Q: The target is the PhnA protein from Bifidobacterium, and the starting design is an 81-residue minibinder.

Target sequence: MPRTDHNHNEIHTRIHHLCTLTPTLHEIATKRVNLAHSAASNTASAPTPINLTALDLLNQLEALARLLCASAKIDTTGHHDVRQLLATLDDDTICHTLAERRDTTHIIRLLDTAIRHATILTDPDPTKRYIGVCATCGYGLWIADTDTLPETIICSTCYQPNHTRTVIQAHQLMLRTAGTVDTAANLATLLKGCGYPARRKTISEWKRRGKLTAVGEQDGKPLYALADVLALLGADGTN

Starting binder sequence: MSELTQYILAQNLKKMNPKQMAEVLIDLLEITGGDPEIIKRFKEMAEKDPLEAVKATLEELKDHGQSHLYKRMMKYLEENS

Here is the predicted structure of the unmutated complex.
Amino acid sequence: MPRTDHNHNEIHTRIHHLCTLTPTLHEIATKRVNLAHSAASNTASAPTPINLTALDLLNQLEALARLLCASAKIDTTGHHDVRQLLATLDDDTICHTLAERRDTTHIIRLLDTAIRHATILTDPDPTKRYIGVCATCGYGLWIADTDTLPETIICSTCYQPNHTRTVIQAHQLMLRTAGTVDTAANLATLLKGCGYPARRKTISEWKRRGKLTAVGEQDGKPLYALADVLALLGADGTN
Amino acid sequence: MSELTQYILAQNLKKMNPKQMAEVLIDLLEITGGDPEIIKRFKEMAEKDPLEAVKATLEELKDHGQSHLYKRMMKYLEENS
Repeated sequence: MPRTDHNHNEIHTRIHHLCTLTPTLHEIATKRVNLAHSAASNTASAPTPINLTALDLLNQLEALARLLCASAKIDTTGHHDVRQLLATLDDDTICHTLAERRDTTHIIRLLDTAIRHATILTDPDPTKRYIGVCATCGYGLWIADTDTLPETIICSTCYQPNHTRTVIQAHQLMLRTAGTVDTAANLATLLKGCGYPARRKTISEWKRRGKLTAVGEQDGKPLYALADVLALLGADGTN
Repeated sequence: MSELTQYILAQNLKKMNPKQMAEVLIDLLEITGGDPEIIKRFKEMAEKDPLEAVKATLEELKDHGQSHLYKRMMKYLEENS
């Protein structure tokens, strides 16, 4: 095959695969998880609960999909969700356009990494905890679900060493910067999937007391940053 | 951080003002083992001249494994100067 036809197939296959994984990621992000990983996991060294990890991956996929749409000159006005964005990209003509780009090999690598992360997360080992991605190759890192964290983990894919604390803290930074913003009611619903009863009333009370500041408003309802709410839940966490 | 993670962080940073960018980048430098004296200096710089703090912190992060983040953010800052 000509190089463009090869890259076109590589891109199209990977986008389609992400389309098939996205419903499962959404289910994980909205469902209950192990209660041991709920609000208490908001410490600087504790792994993030799997439902928040799935939310973070969905946010990363949306950002990637919006960039790919822009790269293909697709108008995404109207605030499409990640499934709509990926479905739009899952098109022969659009994938051909991406395959003609100078950075097409980079696009393929990003898509491959995203698929591997999503695949690992959609079939989690209940005896292990996800801590983030390898700094070298970007594939997911899992450790035994014990009270102690090893100082170093060797990536099983590329065999490069990773400092466990650095991986966890980088993952927490990505969650904090994802920019998820919603109403108190919606954030409470999202956090309920972590097994933590984050009530809308509690979030509203934090605003009333000045502990939490709204970052916007929609339809007369204040909007809050998920990162700010997670920080307050961590301050309330159990030891 | 992986190349994908650096790419996504760059996209998120582009939505921030320079002070917010500086805070995130300085946190990343601390996470990746940056020199505490340099971090202190960059935090002080961020209060006076956030954009200069962003650029200085990106230069330091390049040497701490974040070369993809450096390249993408410096290109963005040049195009929007």

How does this design sit on the target?

A: The structures and binding effects described here all come from prediction, not measurement. The binder's first helix lays Leu4, Thr5, Tyr7, Ile8, Leu9 and Asn12 across a helical target surface that includes Leu67, Leu110, Met174 and Thr177. Its second helix brings Val24, Leu28 and Ile31 against target Leu173. Binder Glu3 and Asp27 form salt bridges with target Arg109 and Arg176, respectively.

Q: Call the best binder at each point the parent sequence. Is the Ile31→Val variant a poorer binder than its parent?

A: Yes, it is predicted to be far poorer. Ile31, in the second helix, rests against target Thr166, Gln169 and Leu173, and its backbone hydrogen-bonds to Thr166. Valine is a carbon shorter and may fill this patch less well, but the variant cannot be placed reliably, so its contacts are unknown. Ile31 stays.

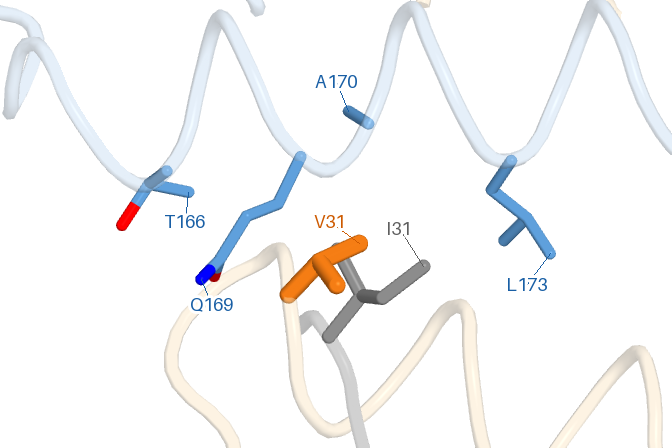
Ile31→Val, with the old side chain in gray, the new one in orange, and target Thr166, Gln169, Ala170 and Leu173 in blue. In every panel, a dashed line is a polar contact in that particular model; some don't hold up in repeat predictions, and the text doesn't count them.

Q: Where does Asn12→Arg stand relative to the parent sequence?

A: Far ahead in predicted binding, and it becomes the new parent. Asn12, in the first helix, contacts only target Thr177. Arginine forms a salt bridge with target Asp56, hydrogen-bonds to Thr177 and the Met174 backbone, and lies against Thr177 and Ala178. Its reach and charged tip probably let it link separate target helices, outweighing a lost backbone hydrogen bond between binder Ser2 and target Ala135.

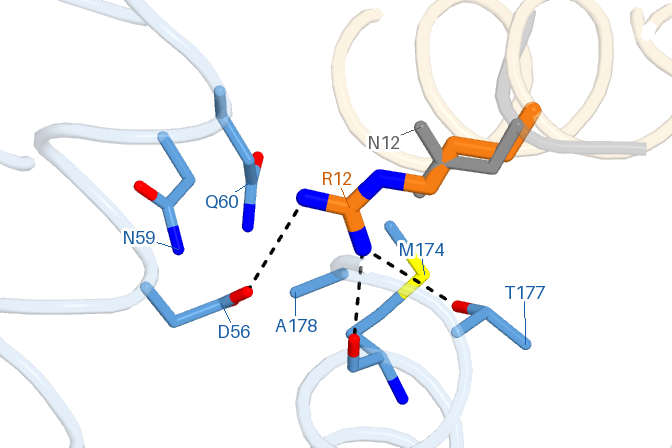
Asn12→Arg beside target Asp56, Met174, Thr177 and Ala178.

Q: Will Met1→Glu let the binder engage the target more strongly?

A: No, less strongly in the prediction, so Met1 remains. At the binder's N-terminus, methionine grazes target Ala135, Ala170 and Met174. Glutamate grazes just the alanines, while binder Ile31 gains contact with target Ala170. A charge may be unwelcome among these nonpolar residues, though such faint contacts explain little.

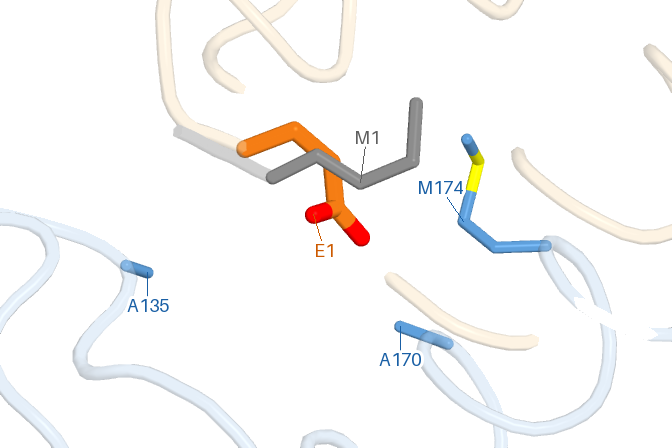
Met1→Glu near target Ala135, Ala170 and Met174.

Q: Is the Gln11→Glu variant a poorer binder than the parent sequence?

A: No, it is computed to be about equivalent, and it is not carried forward. Gln11, in the first helix, brushes target Leu67, and glutamate sits more fully against it. The side chains are similar in size and the new charge finds no partner, which may be why little changes.

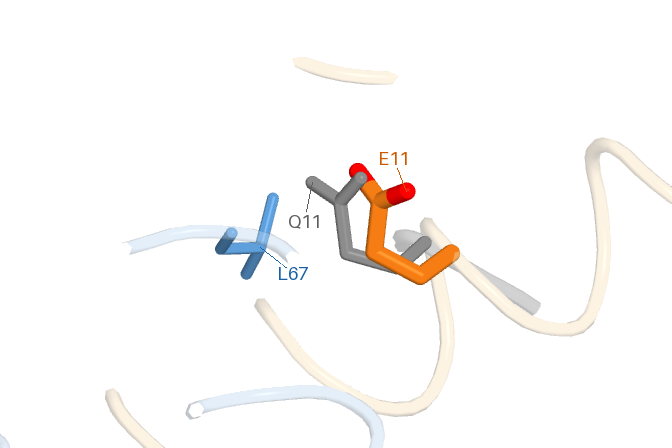
Gln11→Glu next to target Leu67.

Q: Where does Ile31→Thr stand against the parent?

A: Behind it in predicted binding, so isoleucine is kept. Threonine preserves the backbone hydrogen bond to target Thr166 and the packing with Thr166 and Gln169, but trades Leu173 for Ala170. Together with the valine result, this suggests that isoleucine's extra nonpolar reach toward target Leu173 matters.

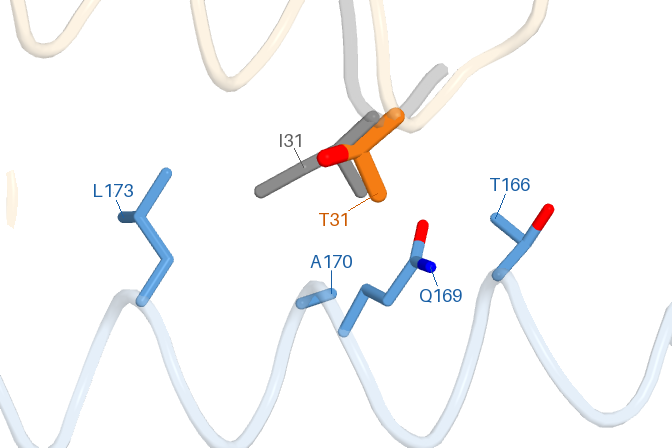
Ile31→Thr with target Thr166, Gln169, Ala170 and Leu173.

Q: Will Tyr7→Trp strengthen the binder's hold on the target?

A: No, the modelled hold is about as strong, and the parent is unchanged. In this parent, Tyr7 of the first helix touches target Leu67 and His106. Tryptophan's larger ring spreads over target Ala63, Leu64, Leu67 and Leu110. The contacts do not explain why that wider coverage brings no gain.

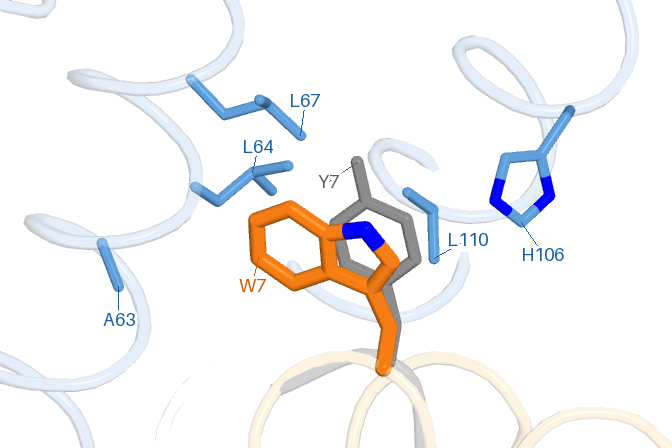
Tyr7→Trp among target Ala63, Leu64, Leu67, His106 and Leu110.

Q: Does Leu9→Glu make a poorer binder than the parent sequence?

A: Yes, a far poorer one by prediction, and it is dropped. Leu9 extends from the first helix onto target Met174 and Thr177. No dependable bound arrangement emerges with glutamate. A plausible cause is the cost of taking a charged group out of water to occupy a site suited to a hydrophobic side chain.

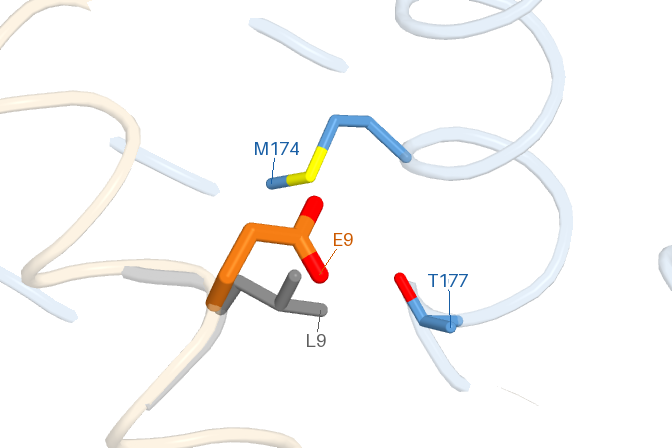
Leu9→Glu near target Met174 and Thr177, with the variant laid onto the parent's pose.

Q: How does Arg12→Gln compare with the parent?

A: It falls behind in computed binding, so Arg12 stays. Glutamine still touches and hydrogen-bonds to target Thr177, but gives up the Asp56 salt bridge, the bond to the Met174 backbone and the contact with Ala178. Shorter and neutral, it appears to do only part of arginine's job.

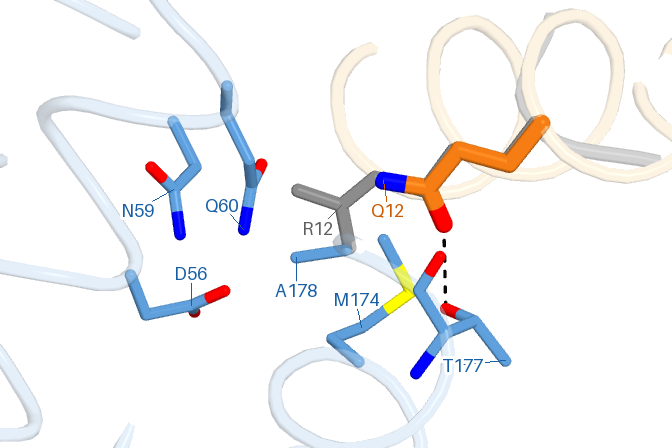
Arg12→Gln with target Asp56, Met174, Thr177 and Ala178.

Q: Will Ser2→Asn let the binder engage more strongly?

A: Yes, it is predicted to bind more strongly, and this variant becomes the parent. Ser2, just before the first helix, only skims the target around Thr113 and Val133 to Gly138. Asparagine hydrogen-bonds to target His117 and the Cys134 backbone, restores the backbone-to-backbone bond with Ala135, and nestles against Ala135 and Gly138. Its amide seems to reach polar partners that serine's short hydroxyl cannot.

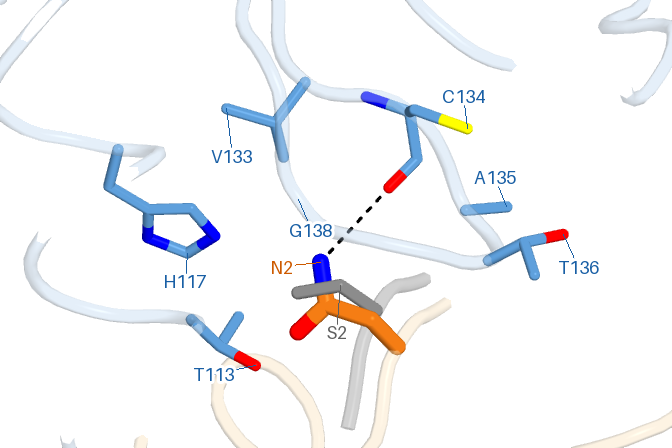
Ser2→Asn beside target His117, Cys134, Ala135 and Gly138.

Q: Is the Glu3→Leu variant a poorer binder than this parent?

A: Yes, it is expected to be poorer, and Glu3 is retained. Early in the first helix, glutamate hydrogen-bonds to target His106 and pairs with Arg109 while touching His106 and Leu110. Leucine lies against the same residues but can form neither polar link. Packing alone apparently does not replace them.

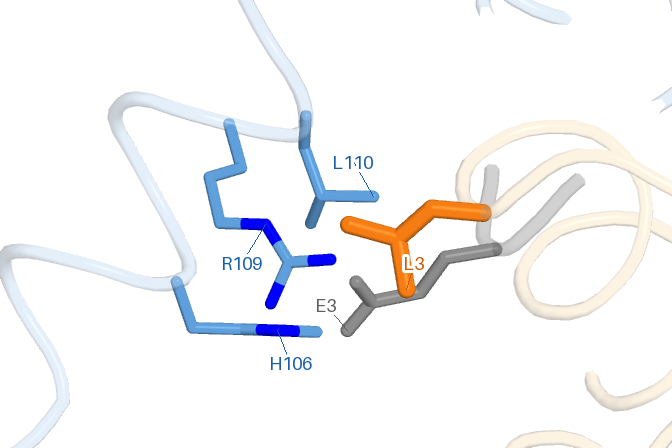
Glu3→Leu facing target His106, Arg109 and Leu110.

Q: Where does Arg12→Lys stand relative to the parent sequence?

A: Far behind in predicted binding, so it is set aside. In this parent, arginine also hydrogen-bonds to target Asn59, alongside its links to Asp56, Met174, Thr177 and Ala178. Lysine keeps only the packing against Thr177. Positive charge alone seems insufficient, probably because arginine's flat guanidinium group can donate hydrogen bonds across a wider span.

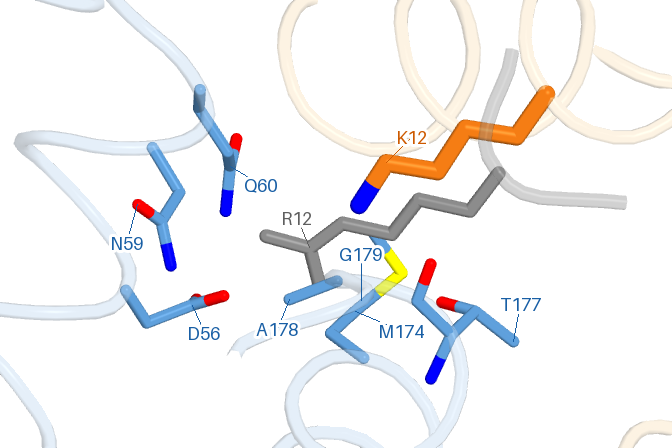
Arg12→Lys with target Asp56, Asn59, Met174, Thr177 and Ala178.

Q: Will Arg12→Thr make the binder engage more strongly?

A: No, far less strongly as modelled, and arginine stays. Threonine touches target Thr177, but the salt bridge and hydrogen bonds of this position disappear. It is probably too short to span the gap to target Asp56, and its branched side chain is also less suited to a helix.

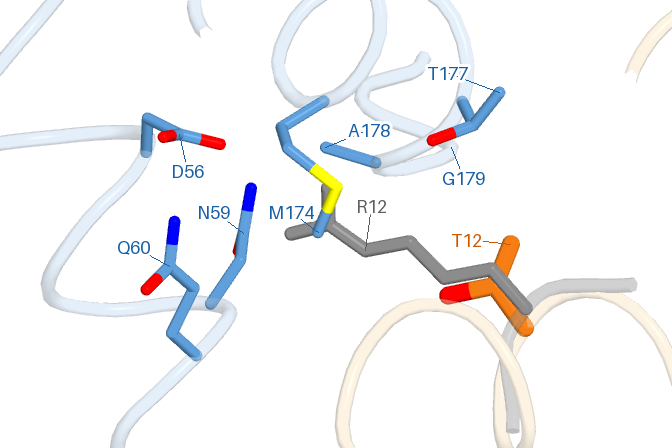
Arg12→Thr near target Asp56, Asn59, Met174 and Thr177.

Q: Is Leu9→Gly a poorer binder than the parent?

A: Yes, its predicted binding is far poorer, and it is not kept. Glycine makes no lasting target contact where leucine covers Met174 and Thr177. Some packing is gained elsewhere, but binder Asn2 loses its backbone bond to target Ala135, and binder Glu3 and Ile8 lose their packing with target His106 and Met174, respectively. The empty space and a more flexible helix may unsettle the neighboring interface.

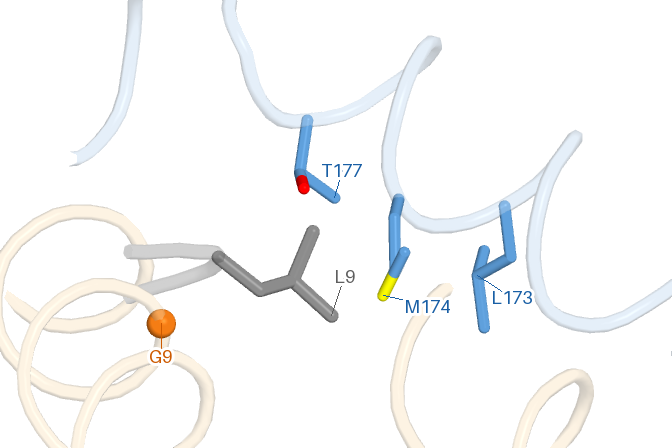
Leu9→Gly opposite target Leu173, Met174 and Thr177.

Q: Where does Leu9→Pro fall relative to the parent?

A: Far behind in computed binding, so Leu9 remains. The variant has no trustworthy placement, leaving it unclear what replaces leucine's contacts with target Met174 and Thr177. Proline lacks the backbone hydrogen that helical bonding needs, so it probably distorts the first helix as well as removing leucine's bulk.

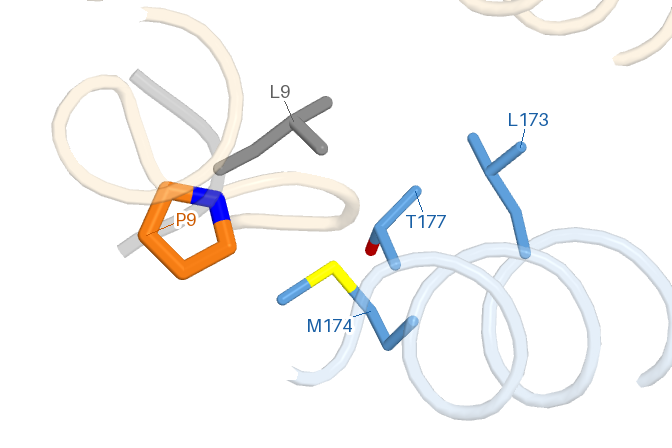
Leu9→Pro near target Leu173, Met174 and Thr177, with the variant superimposed on the parent's pose.

Q: Will Arg12→Glu give a stronger hold on the target?

A: No, the predicted hold is far weaker, and the parent stands. Of arginine's contacts, glutamate retains only the packing with target Thr177. The binder shifts, and its Glu3 loses its links to target His106 and Arg109. Repulsion from target Asp56, formerly a salt-bridge partner, may contribute to the move.

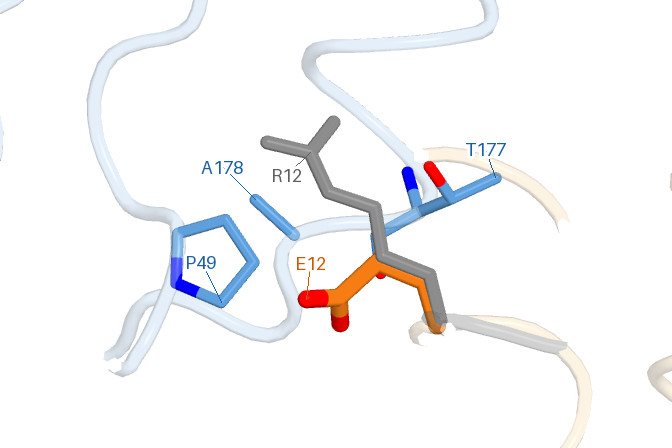
Arg12→Glu near target Pro49, Thr177 and Ala178, with the parent binder laid onto the new pose.

Q: Is the Leu4→His variant a poorer binder than the parent sequence?

A: Yes, it is modelled as poorer, so leucine is kept. Leu4, in the first helix, fits among target Leu110, Thr113, Ala114 and His117. Histidine touches target Leu64 instead, and binder Glu3 again loses its links to target His106 and Arg109. The flat, polar ring likely suits this largely nonpolar pocket less well.

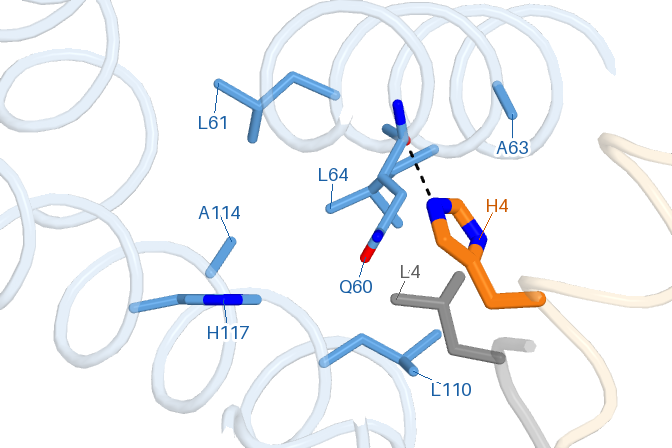
Leu4→His among target Leu64, Leu110, Ala114 and His117.

Q: Where does Tyr7→Ile stand relative to the parent?

A: Ahead in predicted binding, and it becomes the parent. Tyrosine here leans on target Leu67, whereas isoleucine meets target Leu110. A compact aliphatic side chain may fit this leucine-rich surface better than either aromatic ring, but the exchange of contacts does not by itself explain the gain.

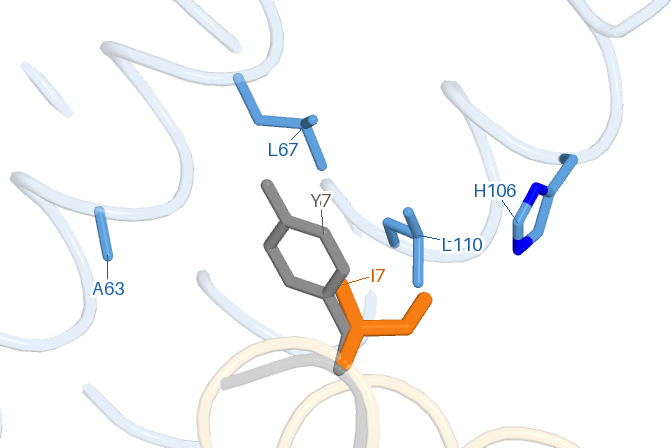
Tyr7→Ile with target Ala63, Leu67, His106 and Leu110.

Q: Which design is best overall?

A: The one combining Ser2→Asn, Tyr7→Ile and Asn12→Arg. It is predicted to bind far better than the starting design, and its interface is modelled with confidence.

Final binder sequence: MNELTQIILAQRLKKMNPKQMAEVLIDLLEITGGDPEIIKRFKEMAEKDPLEAVKATLEELKDHGQSHLYKRMMKYLEENS

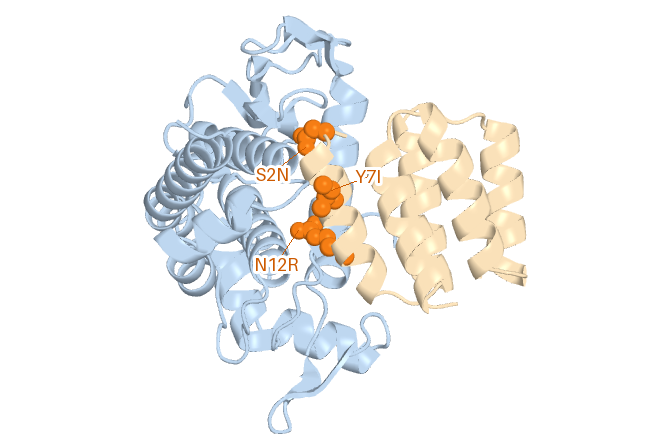
The whole final complex, with the target in pale blue, the binder in pale orange, and binder Asn2, Ile7 and Arg12 as orange spheres.

Q: What does this target want from a binder?

A: The predictions favor a hydrophobic helical face with well-placed polar groups around it. On the binder, that means leucine at position 4 for the pocket by target Leu110 and Ala114, leucine at 9 over target Met174 and Thr177, isoleucine rather than an aromatic ring at 7, and isoleucine at 31 to reach target Leu173. Binder Ile8, Val24, Asp27 and Leu28 also line the interface, but no variant tests them.

Among the polar positions, the predictions most strongly favor arginine at 12, linking target Asp56 and Asn59 to Met174 and Thr177, where even lysine is no substitute. They also favor asparagine at 2 for target His117 and the backbone around Ala135, and glutamate at 3 for target His106 and Arg109. They argue against glutamate at binder positions 1, 9 and 12, glycine or proline at 9, histidine at 4, smaller side chains at 31, and trading the polar links at 3 for packing alone.